A tryptophan on a helix, with an arginine beside it and charged side chains all around, marks this site on a Caenorhabditis Skp1-related protein. The binder is an antibody Fv. Every structure and binding effect here is computed, and none is measured.

Target: MNTTYAAQADDRHTNYIIQTLNGDQFKVTFKILGQSITFANAISKNHSESTPIRVPQIDTPTMEKVLEWCSRHKDDAPYNMNRKNKRPLVLPRWDKAFFDDMSSQQLFDVLSAVTHLKIPKLMDYMCKIIGTFASKKTSEDLKLLFEDNEGAGPASDQPGPSTA

Starting design: VH: QVQLQQWGAGLLKPSETLSLTCAVYGVSFSSRFWYWIRQPPGKGLEWIGEIRKSGSTNYNPSLKSRVTISVDTSKNQFSLKLSSVTAADTAVYYCARDPFTLDYSSTDYGAIWGQGTMVTVSS VL: DIQMTQSPSSLSASVGDRVTITCRASQSVERELNWYQQKPGKAPKLLIYAASSLQSGVPSRFSGSGSGTDFTLTISSLQPEDFATYYCQQDFSDYLTFGQGTKLEIK

Here is the predicted structure of the unmutated complex.
Amino acid sequence: MNTTYAAQADDRHTNYIIQTLNGDQFKVTFKILGQSITFANAISKNHSESTPIRVPQIDTPTMEKVLEWCSRHKDDAPYNMNRKNKRPLVLPRWDKAFFDDMSSQQLFDVLSAVTHLKIPKLMDYMCKIIGTFASKKTSEDLKLLFEDNEGAGPASDQPGPSTA
Amino acid sequence: QVQLQQWGAGLLKPSETLSLTCAVYGVSFSSRFWYWIRQPPGKGLEWIGEIRKSGSTNYNPSLKSRVTISVDTSKNQFSLKLSSVTAADTAVYYCARDPFTLDYSSTDYGAIWGQGTMVTVSS
Amino acid sequence: DIQMTQSPSSLSASVGDRVTITCRASQSVERELNWYQQKPGKAPKLLIYAASSLQSGVPSRFSGSGSGTDFTLTISSLQPEDFATYYCQQDFSDYLTFGQGTKLEIK
């Protein structure tokens, strides 16, 4: 109850250094990093601005995706983690495209990173996207069941070419 | 340093296909939106459509039947084809990038626009 | 399609005046609203993104406000170089749309 971020207005623009598995470093404002409970906690424990916060669990490409999302959402209203309402989560155009352009491997890597970094809104968005993929696949399976007229069925369940 | 350069034929006859190319310098085709936008003389801006690095597109519904936007990531370029042109397609055509800015990157400049290409459709 | 309506279509003002241009969306675009400035013969230049965020290099006399359907671009003290046409543009939906433009003339 008595824990507060010192100098909240100034802290939002304070830069911190994070370091990935690959050793790459990013200089990032608290406004962006504070969306991660893990980063917020590390910073609140008197972390020096000049000392990198090391994140050996996350490689550079994955961290770039996470930071891109957090940059896009840095001006969002505070996220209510205590959501009990029945309102459906509707993803904006940018967020749909952001996830749609990931390969399955990238999506998995980002999900693992978000789980480690504890970014509640991004986690909820990813759960929504994963649920949508599952529902879509079930519908296609039902179509195949009712349209099974030939032994060499179409490759309707094949994923598209991966973006490597 | 960061810029979009565009080229293509500026004079067409009715029924021909407009073809424009936009080259991207100083930044990569990350997960950004790349636009084609046009402006008829003396009129406002009209979004034609967009493409992402993945090749995924969205088109203005009023133009969708005639528009193809494609990307060549190896050349860092994207292109516009507009088929069956008429005098109503006379406009300045721009390529552009969405306004999103990455606060942690010094190489992200937000919205970037090409210089524009005047396309005239005449008989 | 989300239609964007700007008001006024044109205006004249003097150097030093406070100028306000409004933009109304036919349905909510949340905060996904951008403002562009276009001078004759040139490509548009981004001023404001995400309703109120000032693009780097844009003078602080420009500001944006609003959310949902009603948005405002304000120039707090008009300068001679602010003669231009101004466009709002939503990027909330899959089909991006511009307002019709507001031509600002300096007296």

Numbering is sequential along each chain. Antibody residues are labelled heavy or light, and all others belong to the target. The starting design is the first lead, and each mutant is built on and compared with the current lead.

## Mutant 1

Heavy F100Y+S106G comes with light S53T+D94T. In CDR-H3, heavy Phe100 lies against Glu68, Ser71, Arg72 and Trp94, while heavy Ser106 has no steady contact. Light Ser53 grazes Asp75, and light Asp94 grazes Arg93 and Lys96.

Predicted binding stays about where it was, and the lead stands. Heavy Tyr100 keeps only Arg72, so the lost packing is either dispensable or offset.

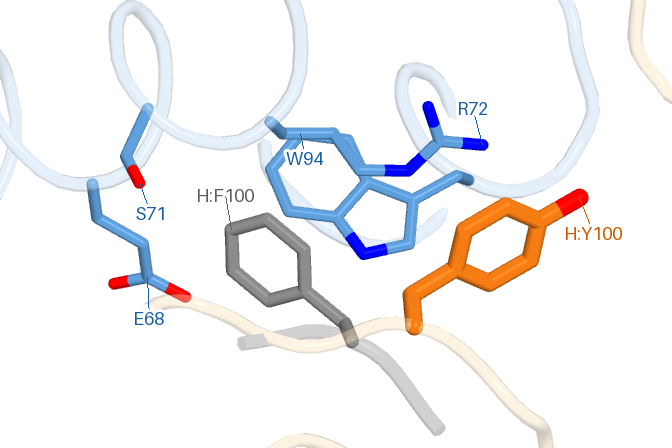
Heavy F100Y near Glu68, Ser71, Arg72 and Trp94, with the old side chain gray, the new one orange and the target blue. These views use one predicted model apiece and draw its polar contacts as dashes; the text follows the consensus of the predictions, so the two can differ.

## Mutant 2

Heavy S56A joins light D91Q. Heavy Ser56 brushes Asp101, and light Asp91, in CDR-L3, makes a backbone hydrogen bond to Arg93.

The predicted effect is stronger binding, and this becomes the current lead. Heavy Ala56 has no steady contact and light Gln91 only skims Arg72 and Arg93, so the contacts do not explain the gain.

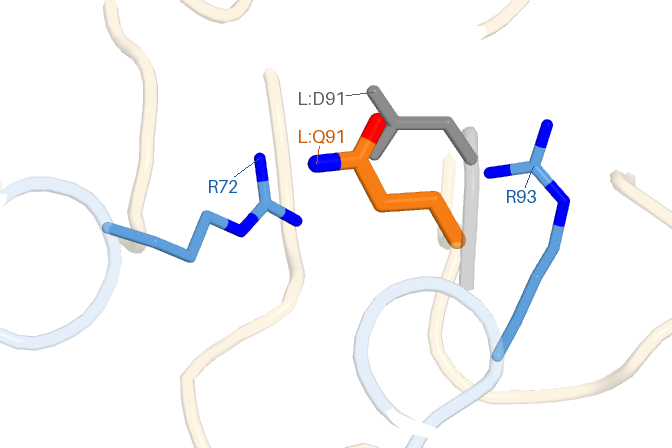
Light D91Q near Arg72 and Arg93.

## Mutant 3

Heavy R52L joins light F92Y. Heavy Arg52, in CDR-H2, rests on Ala97 and salt-bridges Asp101. Light Phe92 covers Val90 and Pro92 and bonds backbone to backbone with Arg93.

The model says the pair greatly weakens the interface. Heavy Leu52 keeps Ala97 but cannot pair with a carboxylate, and light Tyr92 merely brushes Arg93. Either loss could be responsible.

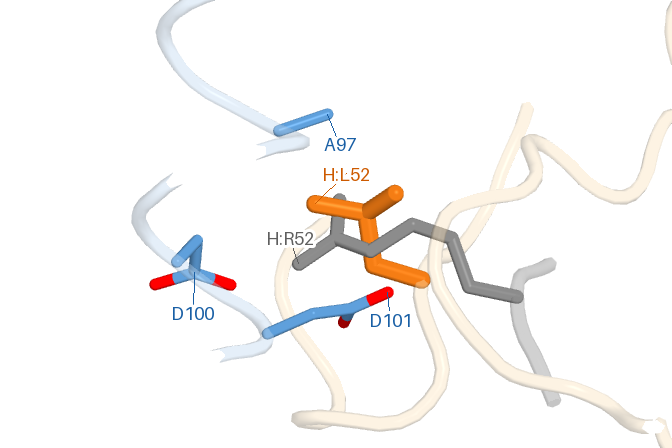
Heavy R52L near Ala97, Asp100 and Asp101.

## Mutant 4

Heavy R32L comes with light E32Y+Q91E. Heavy Arg32, in CDR-H1, touches Trp94 and bridges Glu68 and Asp101, but sits near the like charge of Lys65. Light Glu32, in CDR-L1, bridges Arg72 and touches Pro92, close to the similarly charged Asp95. Light Gln91 skims Arg72 and Arg93.

Here predicted binding gets better, giving a new lead. Heavy Leu32 keeps Trp94, light Tyr32 keeps Pro92, and light Glu91 takes over the bridge to Arg72. Removing the charge repulsions while preserving that bridge probably helps.

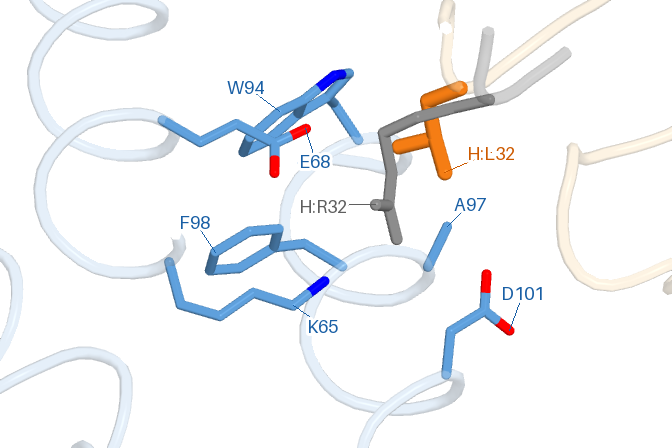
Heavy R32L among Lys65, Glu68, Trp94, Ala97, Phe98 and Asp101.

## Mutant 5

The changes are heavy E50W+D98L. Heavy Glu50, in CDR-H2, forms a salt bridge with Arg93, and heavy Asp98, in CDR-H3, grazes Arg72.

The expected effect is much weaker binding. The model cannot place the antibody with confidence, so new contacts are unknown. A bulky ring replacing the partner of Arg93 is a plausible cause, though heavy Leu98 may contribute.

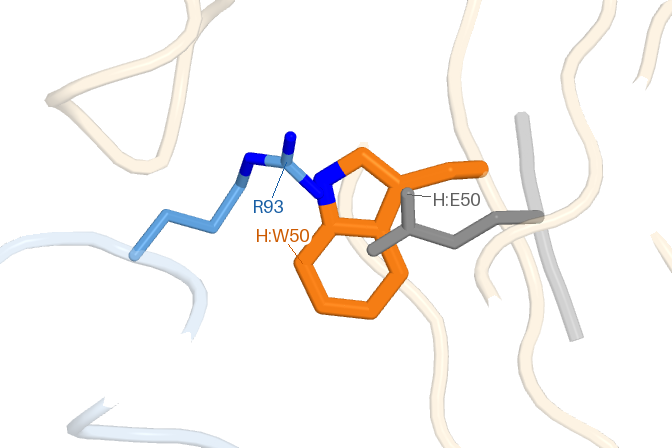
Heavy E50W beside Arg93.

## Mutant 6

Heavy K53R+D98G+F100Y comes with light S93R. Heavy Lys53, in CDR-H2, brushes Glu68, heavy Asp98 grazes Arg72, and heavy Phe100 lies against Ser71, Arg72 and Trp94. Light Ser93 makes a backbone hydrogen bond to Arg93.

The model says these changes strengthen the interface, and all are carried forward. Heavy Arg53 bridges Glu68, despite nearby Lys65. The other new residues make little or no contact, but heavy Pro99 now meets Arg72 and heavy Thr101 hydrogen-bonds to Glu68. The gain may reflect both the bridge and a resettled CDR-H3.

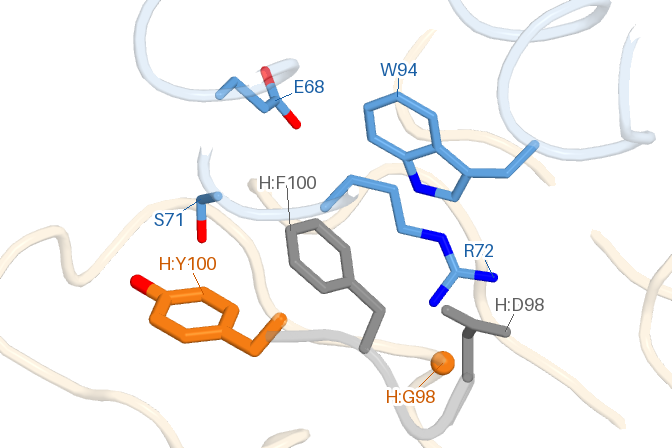
Heavy F100Y+D98G near Glu68, Ser71, Arg72 and Trp94.

## Mutant 7

Heavy L32R comes with light E91D+L96V. Heavy Leu32 nestles against Trp94, Ala97 and Phe98. In CDR-L3, light Glu91 bridges Arg72 and light Leu96 leans on Arg93.

Predicted binding gets far worse. Heavy Arg32 finds no steady partner, and the shorter light Asp91 and Val96 hardly reach the arginines. Both hydrophobic fit and side-chain length seem to matter.

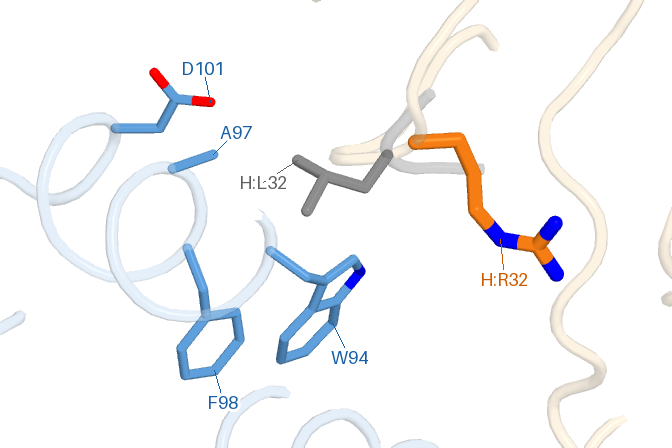
Heavy L32R near Trp94, Ala97, Phe98 and Asp101.

## Mutant 8

The changes are heavy F33N+P99W+S105Q+D108Y. Heavy Phe33, in CDR-H1, covers Arg93, Trp94 and Ala97, and heavy Pro99 meets Arg72. Heavy Ser105 skims Asn15, Lys27 and Thr29, and heavy Asp108 skims Lys74.

The predicted effect is much weaker binding. Heavy Asn33 only grazes Arg93, and heavy Tyr108 has no steady contact. Heavy Trp99 reaches Arg93 and Trp94, and heavy Gln105 bonds to the Lys27 backbone, but these apparently cannot replace the lost phenyl ring and the bridge from heavy Arg53, which also goes.

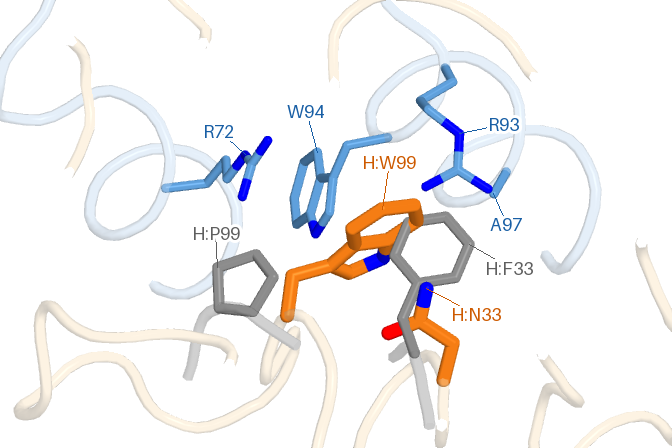
Heavy P99W+F33N near Arg72, Arg93, Trp94 and Ala97.

## Mutant 9

Heavy L32R+Y35W+Y104A comes with light Y49D. Heavy Leu32 sits on the Trp94 patch, and heavy Tyr35 brushes Arg93. Heavy Tyr104, in CDR-H3, lies on Phe26, Val28 and Leu67, its backbone bonded to that of Thr29. Light Tyr49, a framework residue, rests on Asp75.

The model says the interface weakens sharply. The antibody shifts, heavy Ala104 lands on Glu68, and heavy Arg32 and light Asp49 lack steady contacts. Heavy Trp35 still just brushes Arg93. Losing hydrophobic anchors at separate patches probably lets the pose slide.

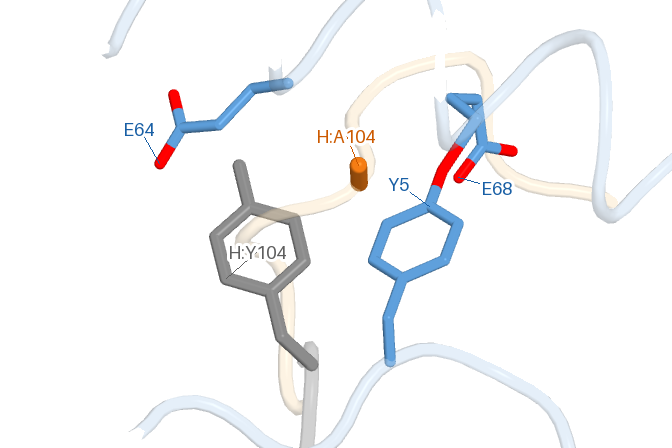
Heavy Y104A near Tyr5, Glu64 and Glu68, with the old binder laid onto the new pose.

## Mutant 10

Heavy F33S joins light F92V. Heavy Phe33 covers Arg93, Trp94 and Ala97, while light Phe92 covers Val90 and Pro92 and bonds to the Arg93 backbone.

With this pair, predicted binding gets far worse. Heavy Ser33 loses contact and light Val92 keeps only Pro92. Small side chains seem unable to cover these surfaces.

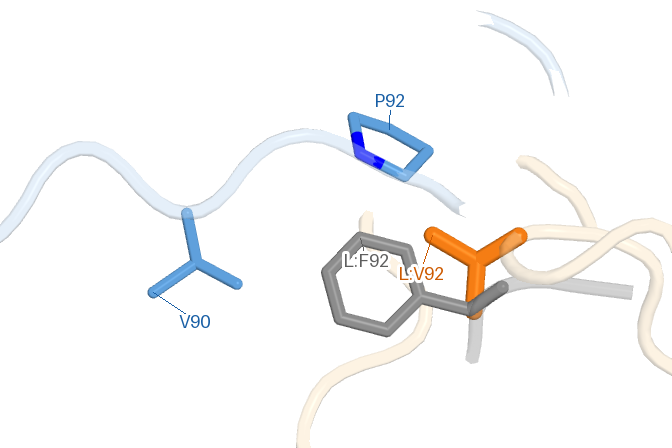
Light F92V beside Val90 and Pro92.

## Mutant 11

Heavy L32H+R52K+S54K comes with light L96Y. Heavy Leu32 sits on the Trp94 patch, heavy Arg52 holds Ala97 and Asp101, and heavy Ser54 hydrogen-bonds to Asp101. Light Leu96 leans on Arg93.

The expected effect is much weaker binding. Heavy Lys52 keeps the salt bridge but loses the packing, the more polar heavy His32 disengages, and heavy Lys54 and light Tyr96 make only glancing contact. Preserving charge is apparently not enough when the surrounding fit is lost.

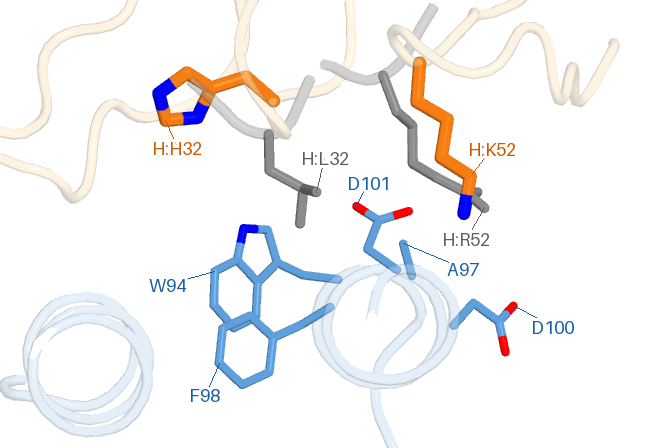
Heavy R52K+L32H near Trp94, Ala97, Phe98, Asp100 and Asp101.

## Mutant 12

The changes are heavy Y104E+S106G. Heavy Tyr104 lies on Phe26, Val28 and Leu67, and heavy Ser106 skims Thr29, Ile32 and Lys74.

The model says this weakens the interface. Heavy Glu104 only grazes the strand from Lys27 to Thr29, losing the backbone bond, and heavy Gly106 has no steady contact. A carboxylate on a hydrophobic patch is the likelier cause, since S106G also appears in the neutral mutant 1.

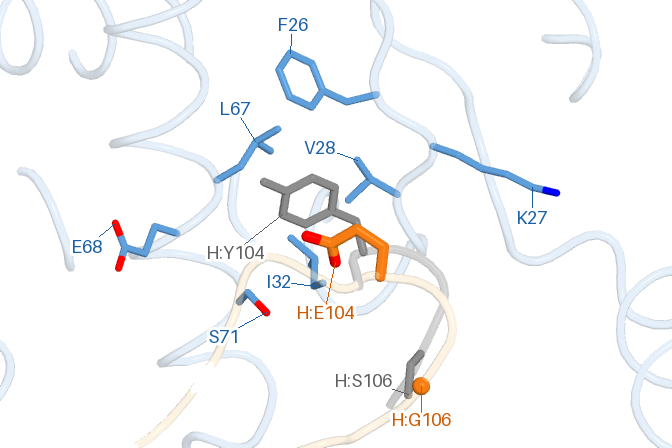
Heavy Y104E+S106G near Phe26, Lys27, Val28, Ile32, Leu67, Glu68 and Ser71.

## Mutant 13

Heavy F33S+R53M comes with light S53L+Y95V. Heavy Phe33 covers Arg93, Trp94 and Ala97, and heavy Arg53 bridges Glu68. Light Ser53, in CDR-L2, hydrogen-bonds to Asp75, and light Tyr95 brushes Arg93.

Predicted binding gets far worse. Light Leu53 rests on Asp75 without the bond, and the other new residues have no steady contact. Heavy Leu32 also leaves its patch, suggesting that it relies on the neighbouring ring.

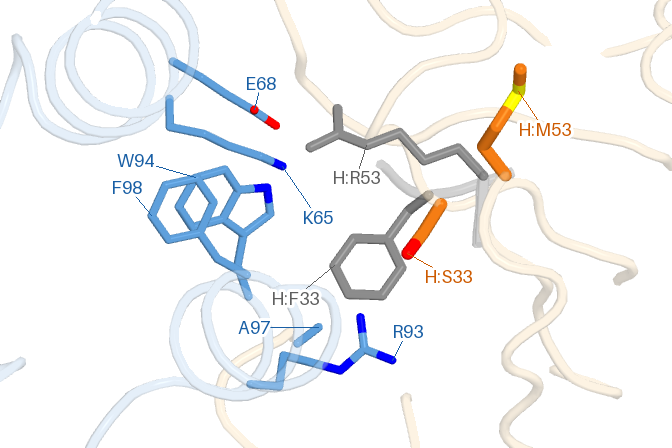
Heavy F33S+R53M near Lys65, Glu68, Arg93, Trp94, Ala97 and Phe98.

## Mutant 14

Heavy R53K+S105T comes with light E91R. Heavy Arg53 bridges Glu68, heavy Ser105 skims Asn15, Lys27 and Thr29, and light Glu91 bridges Arg72.

The predicted effect is weaker binding. Heavy Thr105 settles against Asn15 and Lys27, but both bridges vanish, which probably outweighs that gain. Light Arg91 also brings positive charge to an already basic spot.

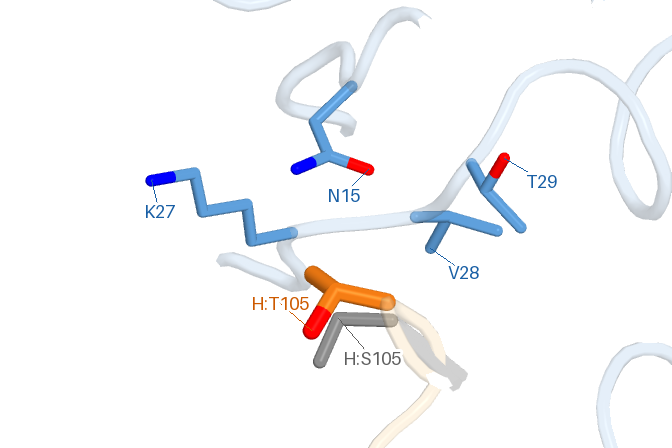
Heavy S105T near Asn15, Lys27, Val28 and Thr29.

## What the target wants

The best design is mutant 6, predicted to bind far better than the start, with a confidently modelled interface. It carries heavy R32L+K53R+S56A+D98G+F100Y and light E32Y+D91E+S93R.

Final design: VH: QVQLQQWGAGLLKPSETLSLTCAVYGVSFSSLFWYWIRQPPGKGLEWIGEIRRSGATNYNPSLKSRVTISVDTSKNQFSLKLSSVTAADTAVYYCARGPYTLDYSSTDYGAIWGQGTMVTVSS VL: DIQMTQSPSSLSASVGDRVTITCRASQSVERYLNWYQQKPGKAPKLLIYAASSLQSGVPSRFSGSGSGTDFTLTISSLQPEDFATYYCQQEFRDYLTFGQGTKLEIK

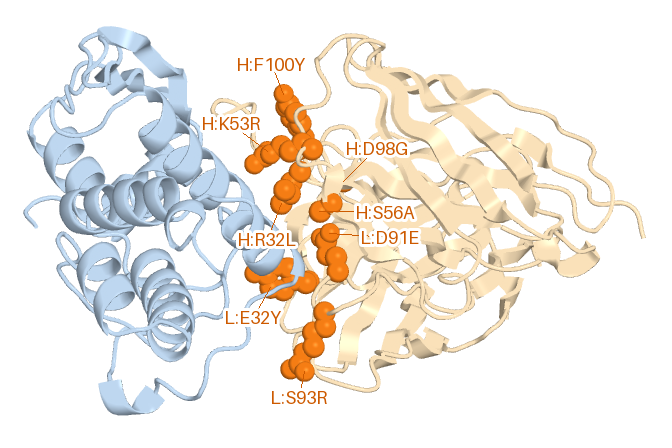
The final complex, with the target pale blue, the binder pale orange and side chains that differ from the start as orange spheres.

Because changes come in groups, single-position preferences are inferences. The predictions favor hydrophobic cover on each of the target's nonpolar patches: heavy Leu32 and Phe33 around Trp94, heavy Tyr104 on Phe26, Val28 and Leu67, and light Phe92 and Tyr32 around Pro92.

Around these, they favor opposite charges with enough reach: heavy Glu50 for Arg93, light Glu91 for Arg72, heavy Arg52 for Asp101 and heavy Arg53 for Glu68. Heavy Ser54 and Thr101 add hydrogen bonds, and light Leu96 supports Arg93.

They disfavor polar or charged residues at heavy 32, losing the rings at heavy 33 and 104, replacing light Phe92, swapping the CDR-H2 arginines even for lysine, and shortening or reversing the charge of light Glu91.